The target was ubiquitin-conjugating enzyme E2 W, which helps attach ubiquitin to other proteins. Its site was the exposed face of a beta sheet and the neighboring loops, where hydrophobic side chains lay among charged ones.

The target sequence was: MSDAATRRLMKELAQLKSEAPEGLLVDNTSTSNDLKQWKIGVVGAEGTLYAGEVFMLQFTFGPQYPFNSPEVMFVGETIPAHPHIYSNGHICLSILSDDWTPALSVQSVCLSILSMLSSSKEKKHPIDDAIYVRTCSKNPSKTRWWFHDDSV

We started from this helical minibinder of 77 residues: QRIIRLKPTNRIAAKRFLRWKIRQLEKRVAKGKASKEERRDLRSAKRMLRALEKGEKKFSQKDLEKNNLRGLIKSNQ

Modelled complex:
Amino acid sequence: MSDAATRRLMKELAQLKSEAPEGLLVDNTSTSNDLKQWKIGVVGAEGTLYAGEVFMLQFTFGPQYPFNSPEVMFVGETIPAHPHIYSNGHICLSILSDDWTPALSVQSVCLSILSMLSSSKEKKHPIDDAIYVRTCSKNPSKTRWWFHDDSV
Amino acid sequence: QRIIRLKPTNRIAAKRFLRWKIRQLEKRVAKGKASKEERRDLRSAKRMLRALEKGEKKFSQKDLEKNNLRGLIKSNQ
Repeated sequence: MSDAATRRLMKELAQLKSEAPEGLLVDNTSTSNDLKQWKIGVVGAEGTLYAGEVFMLQFTFGPQYPFNSPEVMFVGETIPAHPHIYSNGHICLSILSDDWTPALSVQSVCLSILSMLSSSKEKKHPIDDAIYVRTCSKNPSKTRWWFHDDSV
Repeated sequence: QRIIRLKPTNRIAAKRFLRWKIRQLEKRVAKGKASKEERRDLRSAKRMLRALEKGEKKFSQKDLEKNNLRGLIKSNQ
């Protein structure tokens, strides 16, 4: 990872810890591999279908961050059932691909995902989940393009 | 010292996060890779998890922050 990417990520981590945005849980075990991988707890907001649930969101940063988007997915024992979240933890959200800009941050992505969870009226994975999960393991880059096509 | 009474949903969330955190720290301890600070964090997380499992609802703000649960404090007010 470049020195510039490292400095940006250190700044983002410090800000995230100091601001402690509601619903985000960050600790010393949240980063690993020279800041290349972060895990952040995302807490379902009161009054939503996910109230009190905690999901683990994993960020993986490449050497071109923040000019390239991080890879972001849910991991661990609980994956939220949501129309834009696949059962393997992959997330259909445009800011993670085509709408990424360097002005976005880990914090803004986390808050966008919280907003997406909070707006859901149902706990279901996407209609194409079984096919997606099977085909995405063969063609990861093709998979990212698919979730941005608005069939949902 | 400020004492925070956790709402039921926040007690559930705290337990879930602490179990995850303990699992990660225990893996590092088992591999011989845990720092002195991480060993202290593990003990602190276990203490708070035990208290929550016994039904405790009130925690100092400092203890919540030490266990990285600051993100639950605002929604609790």

All structures and effects on binding here were computed, coming from a prediction model's assessment of the interface and not from measurement. Each design was made from the best design so far and compared with it, and substitutions were carried forward only where we say so.

## Design 1

We began with T to S at position 9 and I to S at 12, both in helix 1, plus N to I at loop position 68. The result was predicted to bind far worse. Binder T9 and I12 had only grazed the target, while N68 had hydrogen-bonded to the backbone of target V26. A branched isoleucine may have fitted that loop badly, but the binder could not be placed reliably, and no single substitution could be blamed.

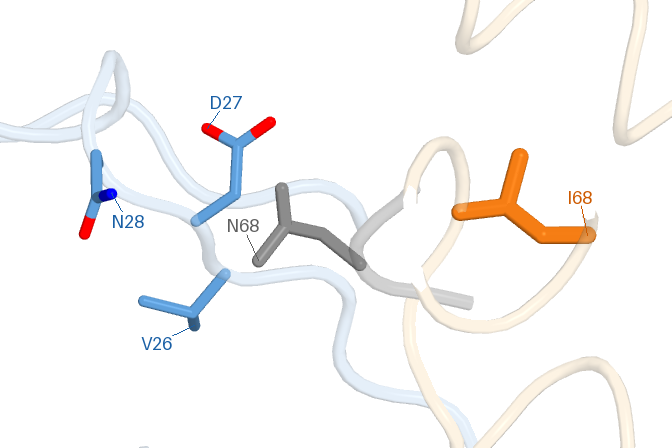
N to I at position 68 is shown near target V26, D27 and N28, with the old side chain gray, the new one orange and target residues blue. These views use one predicted model apiece and draw its polar contacts as dashes; a bond that most other predictions lack is treated as absent in the text.

## Design 2

Next came F to M at position 17, R to Y at 23 and E to K at 37. Predicted binding was much weaker, with no dependable arrangement of the complex. Binder F17, in helix 1, had rested against target L25 and D27, and binder E37, in helix 2, had hydrogen-bonded to target N28. Losing either the ring or that bond could have contributed.

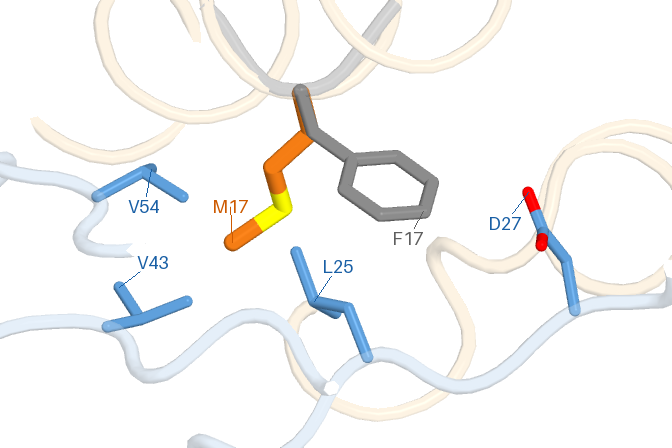
F to M at position 17 is overlaid on the earlier pose, beside target L25, D27, V43 and V54.

## Design 3

In helix 4, K to F at position 74 was computed to be unfavorable. The lysine had brushed target E19, whereas the phenylalanine only skimmed target A20, and binder R70 lost its packing against that alanine. The ring seemed to disturb a neighbor while adding little itself.

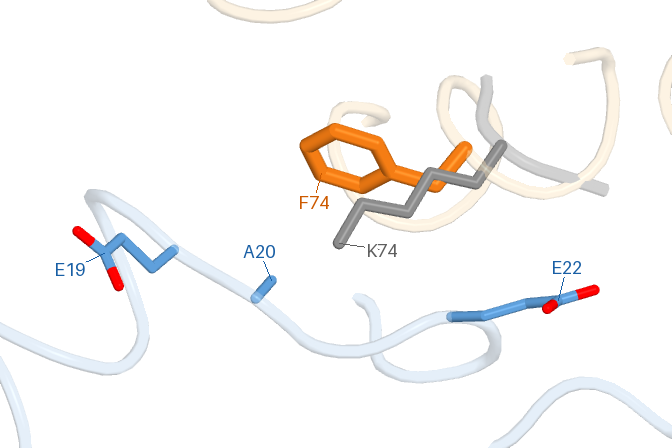
K to F at position 74 is shown with target E19, A20 and E22.

## Design 4

Combining R to I at position 16, R to E at 70 and K to E at 74 gave a far poorer predicted binder. Binder R16 had lain against target E53 and V54, and binder R70 had hydrogen-bonded to the backbone of target S18. The new placement was uncertain, but trading positive charge for negative near acidic target residues was a plausible cost.

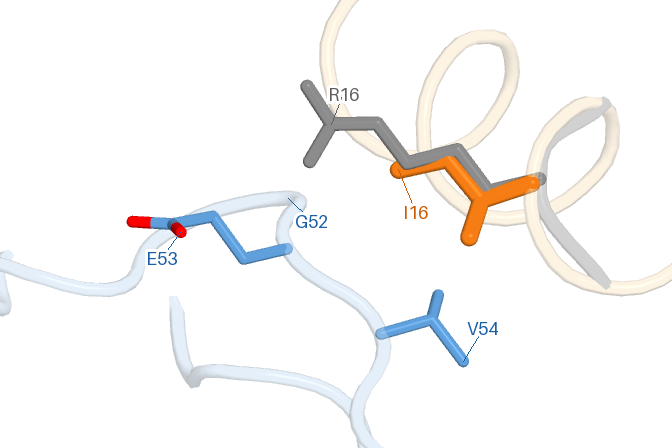
R to I at position 16 is overlaid on the earlier pose, beside target G52, E53 and V54.

## Design 5

With W to D at position 20 alone, the modelled interface deteriorated sharply. This helix 1 tryptophan had covered target K39 and M56, whose long side chains suit a broad ring. A small, charged aspartate could hardly offer that surface, which probably explained why no convincing complex emerged.

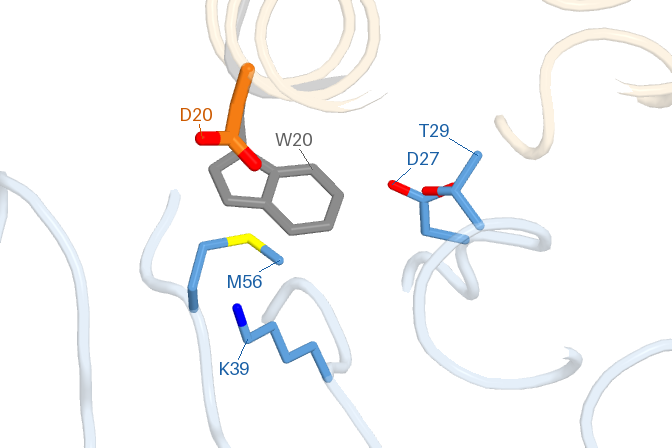
W to D at position 20 is shown with target D27, T29, K39 and M56.

## Design 6

Staying in helix 1, we had T to N at position 9, F to N at 17 and W to M at 20. Together they were computed to be strongly unfavorable. The aromatic rings over target L25, K39 and M56 were gone, and the binder found no clear position. Lost hydrophobic packing was a likely cause, though the substitutions' shares were unknown.

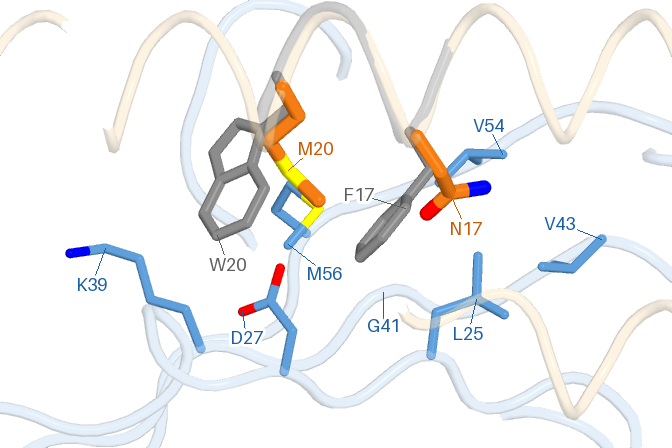
W to M at position 20 and F to N at 17 are overlaid on the earlier pose, near target L25, D27, K39 and M56.

## Design 7

The design with A to T at position 13 was predicted to bind much worse. This helix 1 alanine had sat against target G52, essentially against backbone. Threonine's branched side chain presumably needed more room than was there, although the resulting complex was too uncertain to show it.

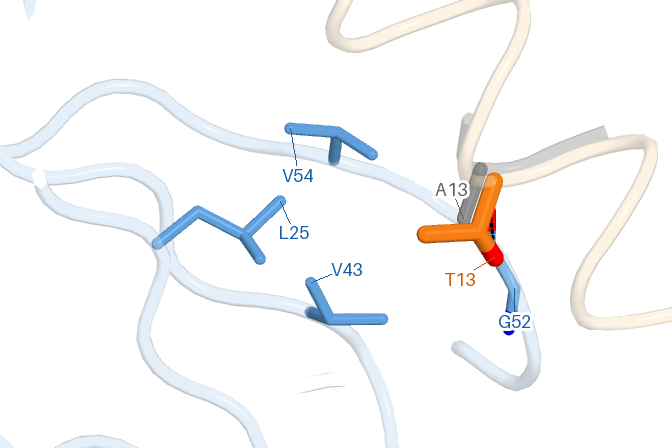
A to T at position 13 is shown with target L25, V43, G52 and V54.

## Design 8

With N to G at position 68, the modelled interface improved greatly. The asparagine had packed against target V26 and D27 and made a hydrogen bond, while glycine touched that stretch only lightly. Contacts alone therefore did not explain the gain. Glycine can adopt backbone angles that other residues resist, so it may have relieved strain or crowding in the loop. This became the best design so far, and G68 was carried forward.

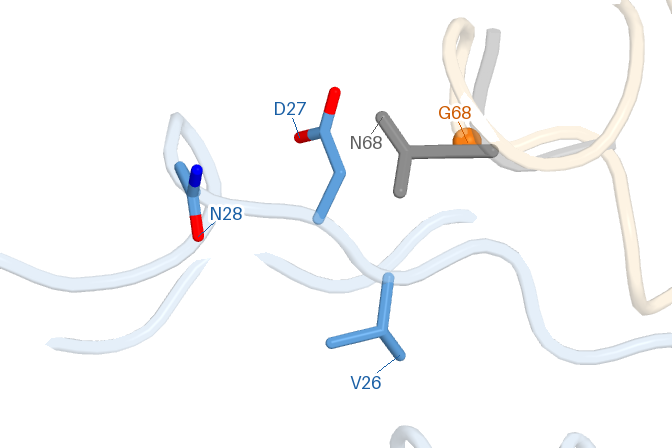
N to G at position 68 is shown with target V26, D27 and N28.

## Design 9

Next door, L to A at position 69 made predicted binding weaker. Both side chains merely grazed target L25, so the contacts offered no explanation. Perhaps the leucine had helped hold helix 4 in place.

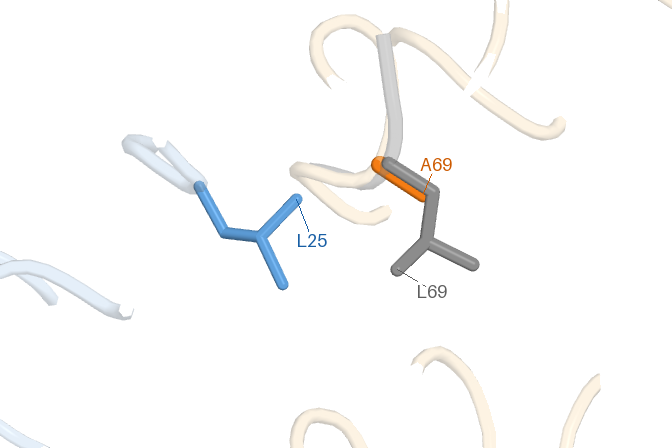
L to A at position 69 is shown with target L25.

## Design 10

Here W to Y at position 20 came with A to K at 45 and K to R at 46, the latter two in helix 2. This was a poorer predicted binder. Tyrosine still lay against target K39 and M56, binder K45 formed a salt bridge with target D27, and binder R46 had no lasting contact. However, binder D41 came close to the like-charged D27, and binder K21 and L25 lost their packing with target T29, which may have outweighed the bridge.

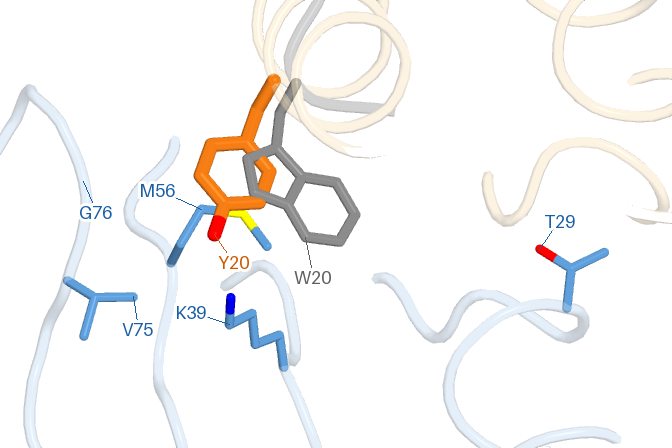
W to Y at position 20 is shown with target T29, K39 and M56.

## Design 11

After A to V at position 13, K to M at 21 and L to F at 69, predicted binding was far weaker. Valine pressed more closely on target V43, G52 and V54, and phenylalanine on target L25, but methionine gave up the lysine's salt bridge to target D27. Binder G71 also lost its backbone hydrogen bond to target G23, and binder L72 its packing against target L25 and V43. The added bulk may have levered helix 4 away.

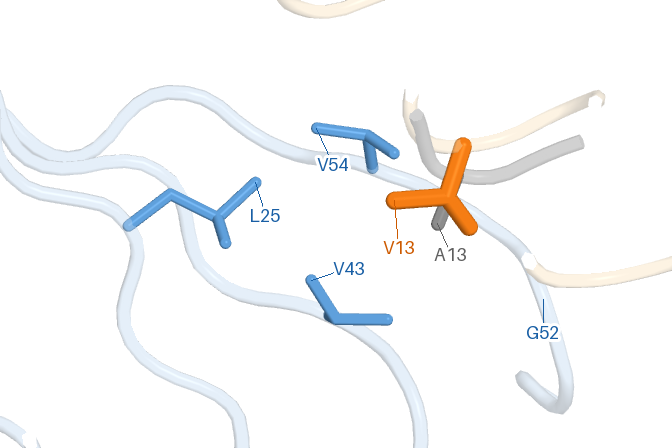
A to V at position 13 is shown with target L25, V43, G52 and V54.

## Design 12

The set of R to K at position 16, Q to E at 24 and G to A at 68 was computed to be highly unfavorable. Lysine kept the contact with target V54, binder position 24 still had no steady partner, and alanine now met target D27. Nothing there accounted for the drop, though even a methyl group might have constrained the loop.

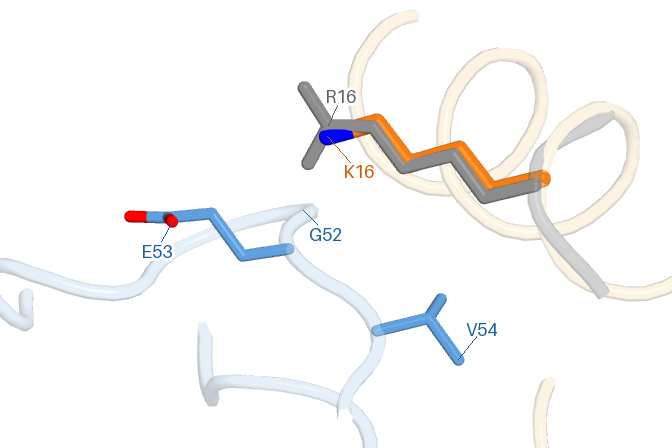
R to K at position 16 is shown with target G52, E53 and V54.

## Design 13

Helix 1 then received F to L at position 17, K to V at 27 and R to H at 28. The modelled interface deteriorated severely, leaving the binder's position unresolved. Of the original residues, only F17 had made firm contact, with target L25. That made its ring a suspect, without isolating it.

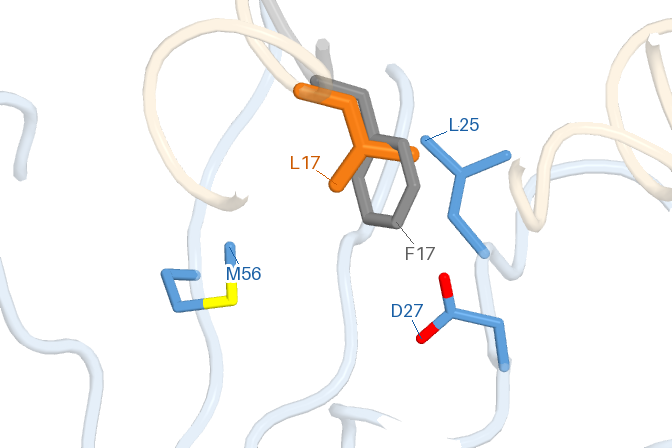
F to L at position 17 is shown with target L25, D27 and M56.

## Design 14

On its own, A to K at position 45 gave a poorer predicted binder. Where alanine had made no lasting contact, lysine bridged to target D27. As in design 10, binder D41 approached that same acid, and binder K21 and L25 came off target T29. The salt bridge apparently cost more than it returned.

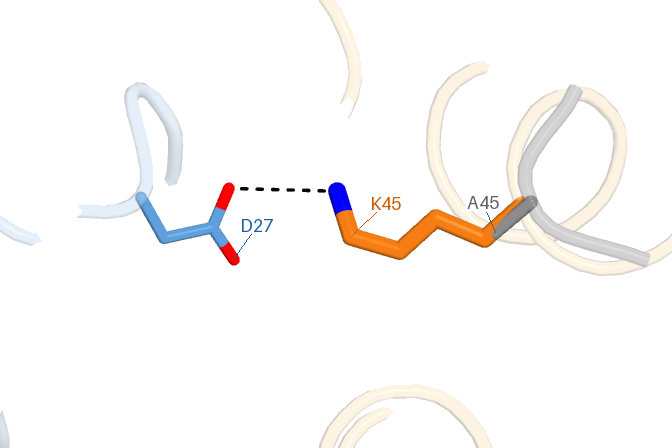
A to K at position 45 is shown with target D27.

## Design 15

Also on its own, W to Y at position 20 left predicted binding about the same, and it was not kept. Tyrosine retained the packing with target M56 but not with T29 or K39, while binder R16 gained contact with target E53. A smaller aromatic ring seemed sufficient where aspartate had not been.

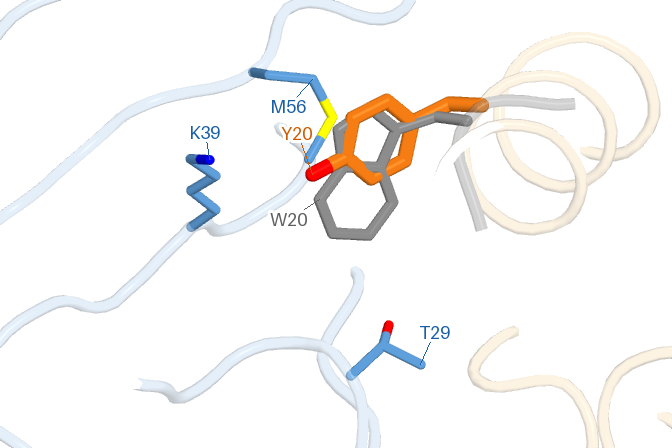
W to Y at position 20 is shown with target T29, K39 and M56.

## Design 16

With T to L at position 9, R to I at 16 and K to M at 74, the design was predicted to bind worse. Leucine exchanged threonine's hydrogen bond to target E46 for packing against target A51 and G52. Isoleucine stayed on target V54, and methionine only brushed target E22. These acidic margins may have preferred the polar and basic originals.

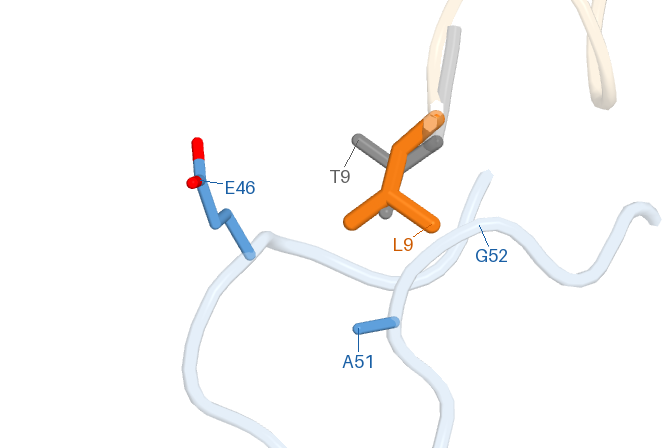
T to L at position 9 is shown with target E46, A51 and G52.

## Design 17

This design combined K to L at position 21, A to K at 45 and, in helix 3, K to N at 66. It was predicted to bind better, and all three were kept. Leucine preserved the packing against target D27 and T29, binder K45 took over the salt bridge to D27, and binder N66 lightly touched that acid. Binder F17 gained contact with target D27, G41 and M56.

Since K45 alone had been computed to be unfavorable, its company mattered. Possibly the lysines at 21 and 45 had competed for one aspartate and leucine eased that conflict, but a contribution from N66 could not be excluded.

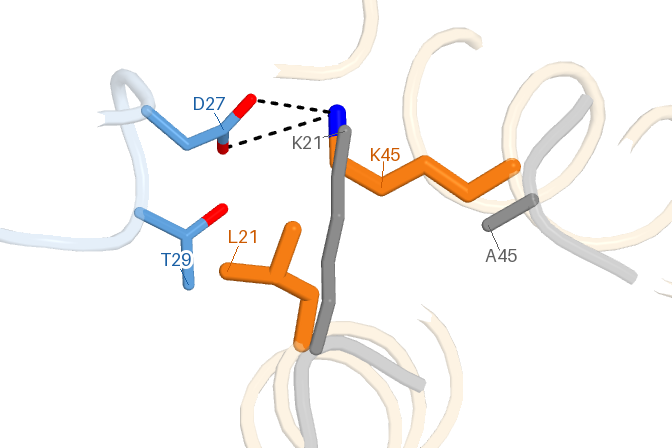
K to L at position 21 and A to K at 45 are shown with target D27 and T29.

## What the predictions favored

Design 17 was the best overall and a far better predicted binder than the start, carrying L21, K45, N66 and G68.

Its sequence was: QRIIRLKPTNRIAAKRFLRWLIRQLEKRVAKGKASKEERRDLRSKKRMLRALEKGEKKFSQKDLENNGLRGLIKSNQ

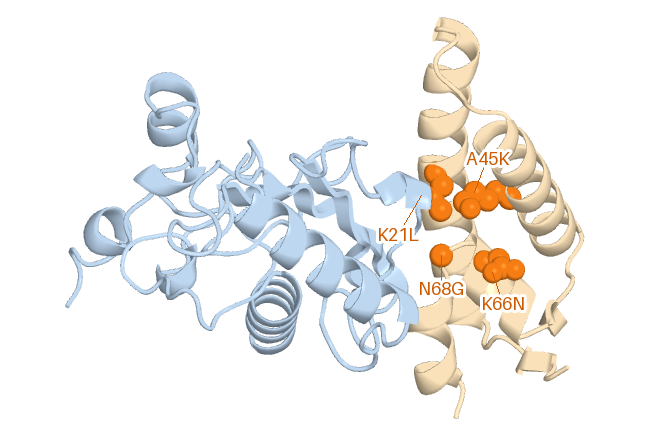
The whole final complex is shown with the target pale blue, the binder pale orange and side chains that differ from the start as orange spheres.

So what did this target want? Along binder helix 1, the predictions favored a small alanine at 13 and an aromatic ring at 20 over target M56. They probably also favored phenylalanine at 17 over target L25, a hydrogen-bonding threonine at 9 and arginine at 16, although these were never changed alone. Around target D27, they favored leucine at binder position 21 with lysine at 45, seen together with asparagine at 66.

The clearest predicted gain came from glycine at loop position 68. Beyond it, helix 4 did best with leucine at 69 and lysine at 74, while binder R70 and G71 hydrogen-bonded to the target backbone and binder L72 covered target L25. The predictions disfavored extra bulk at 13, aspartate at 20, lysines at both 21 and 45 and, less certainly, acidic residues in helix 4. A new contact was no guarantee of stronger predicted binding when it displaced existing ones.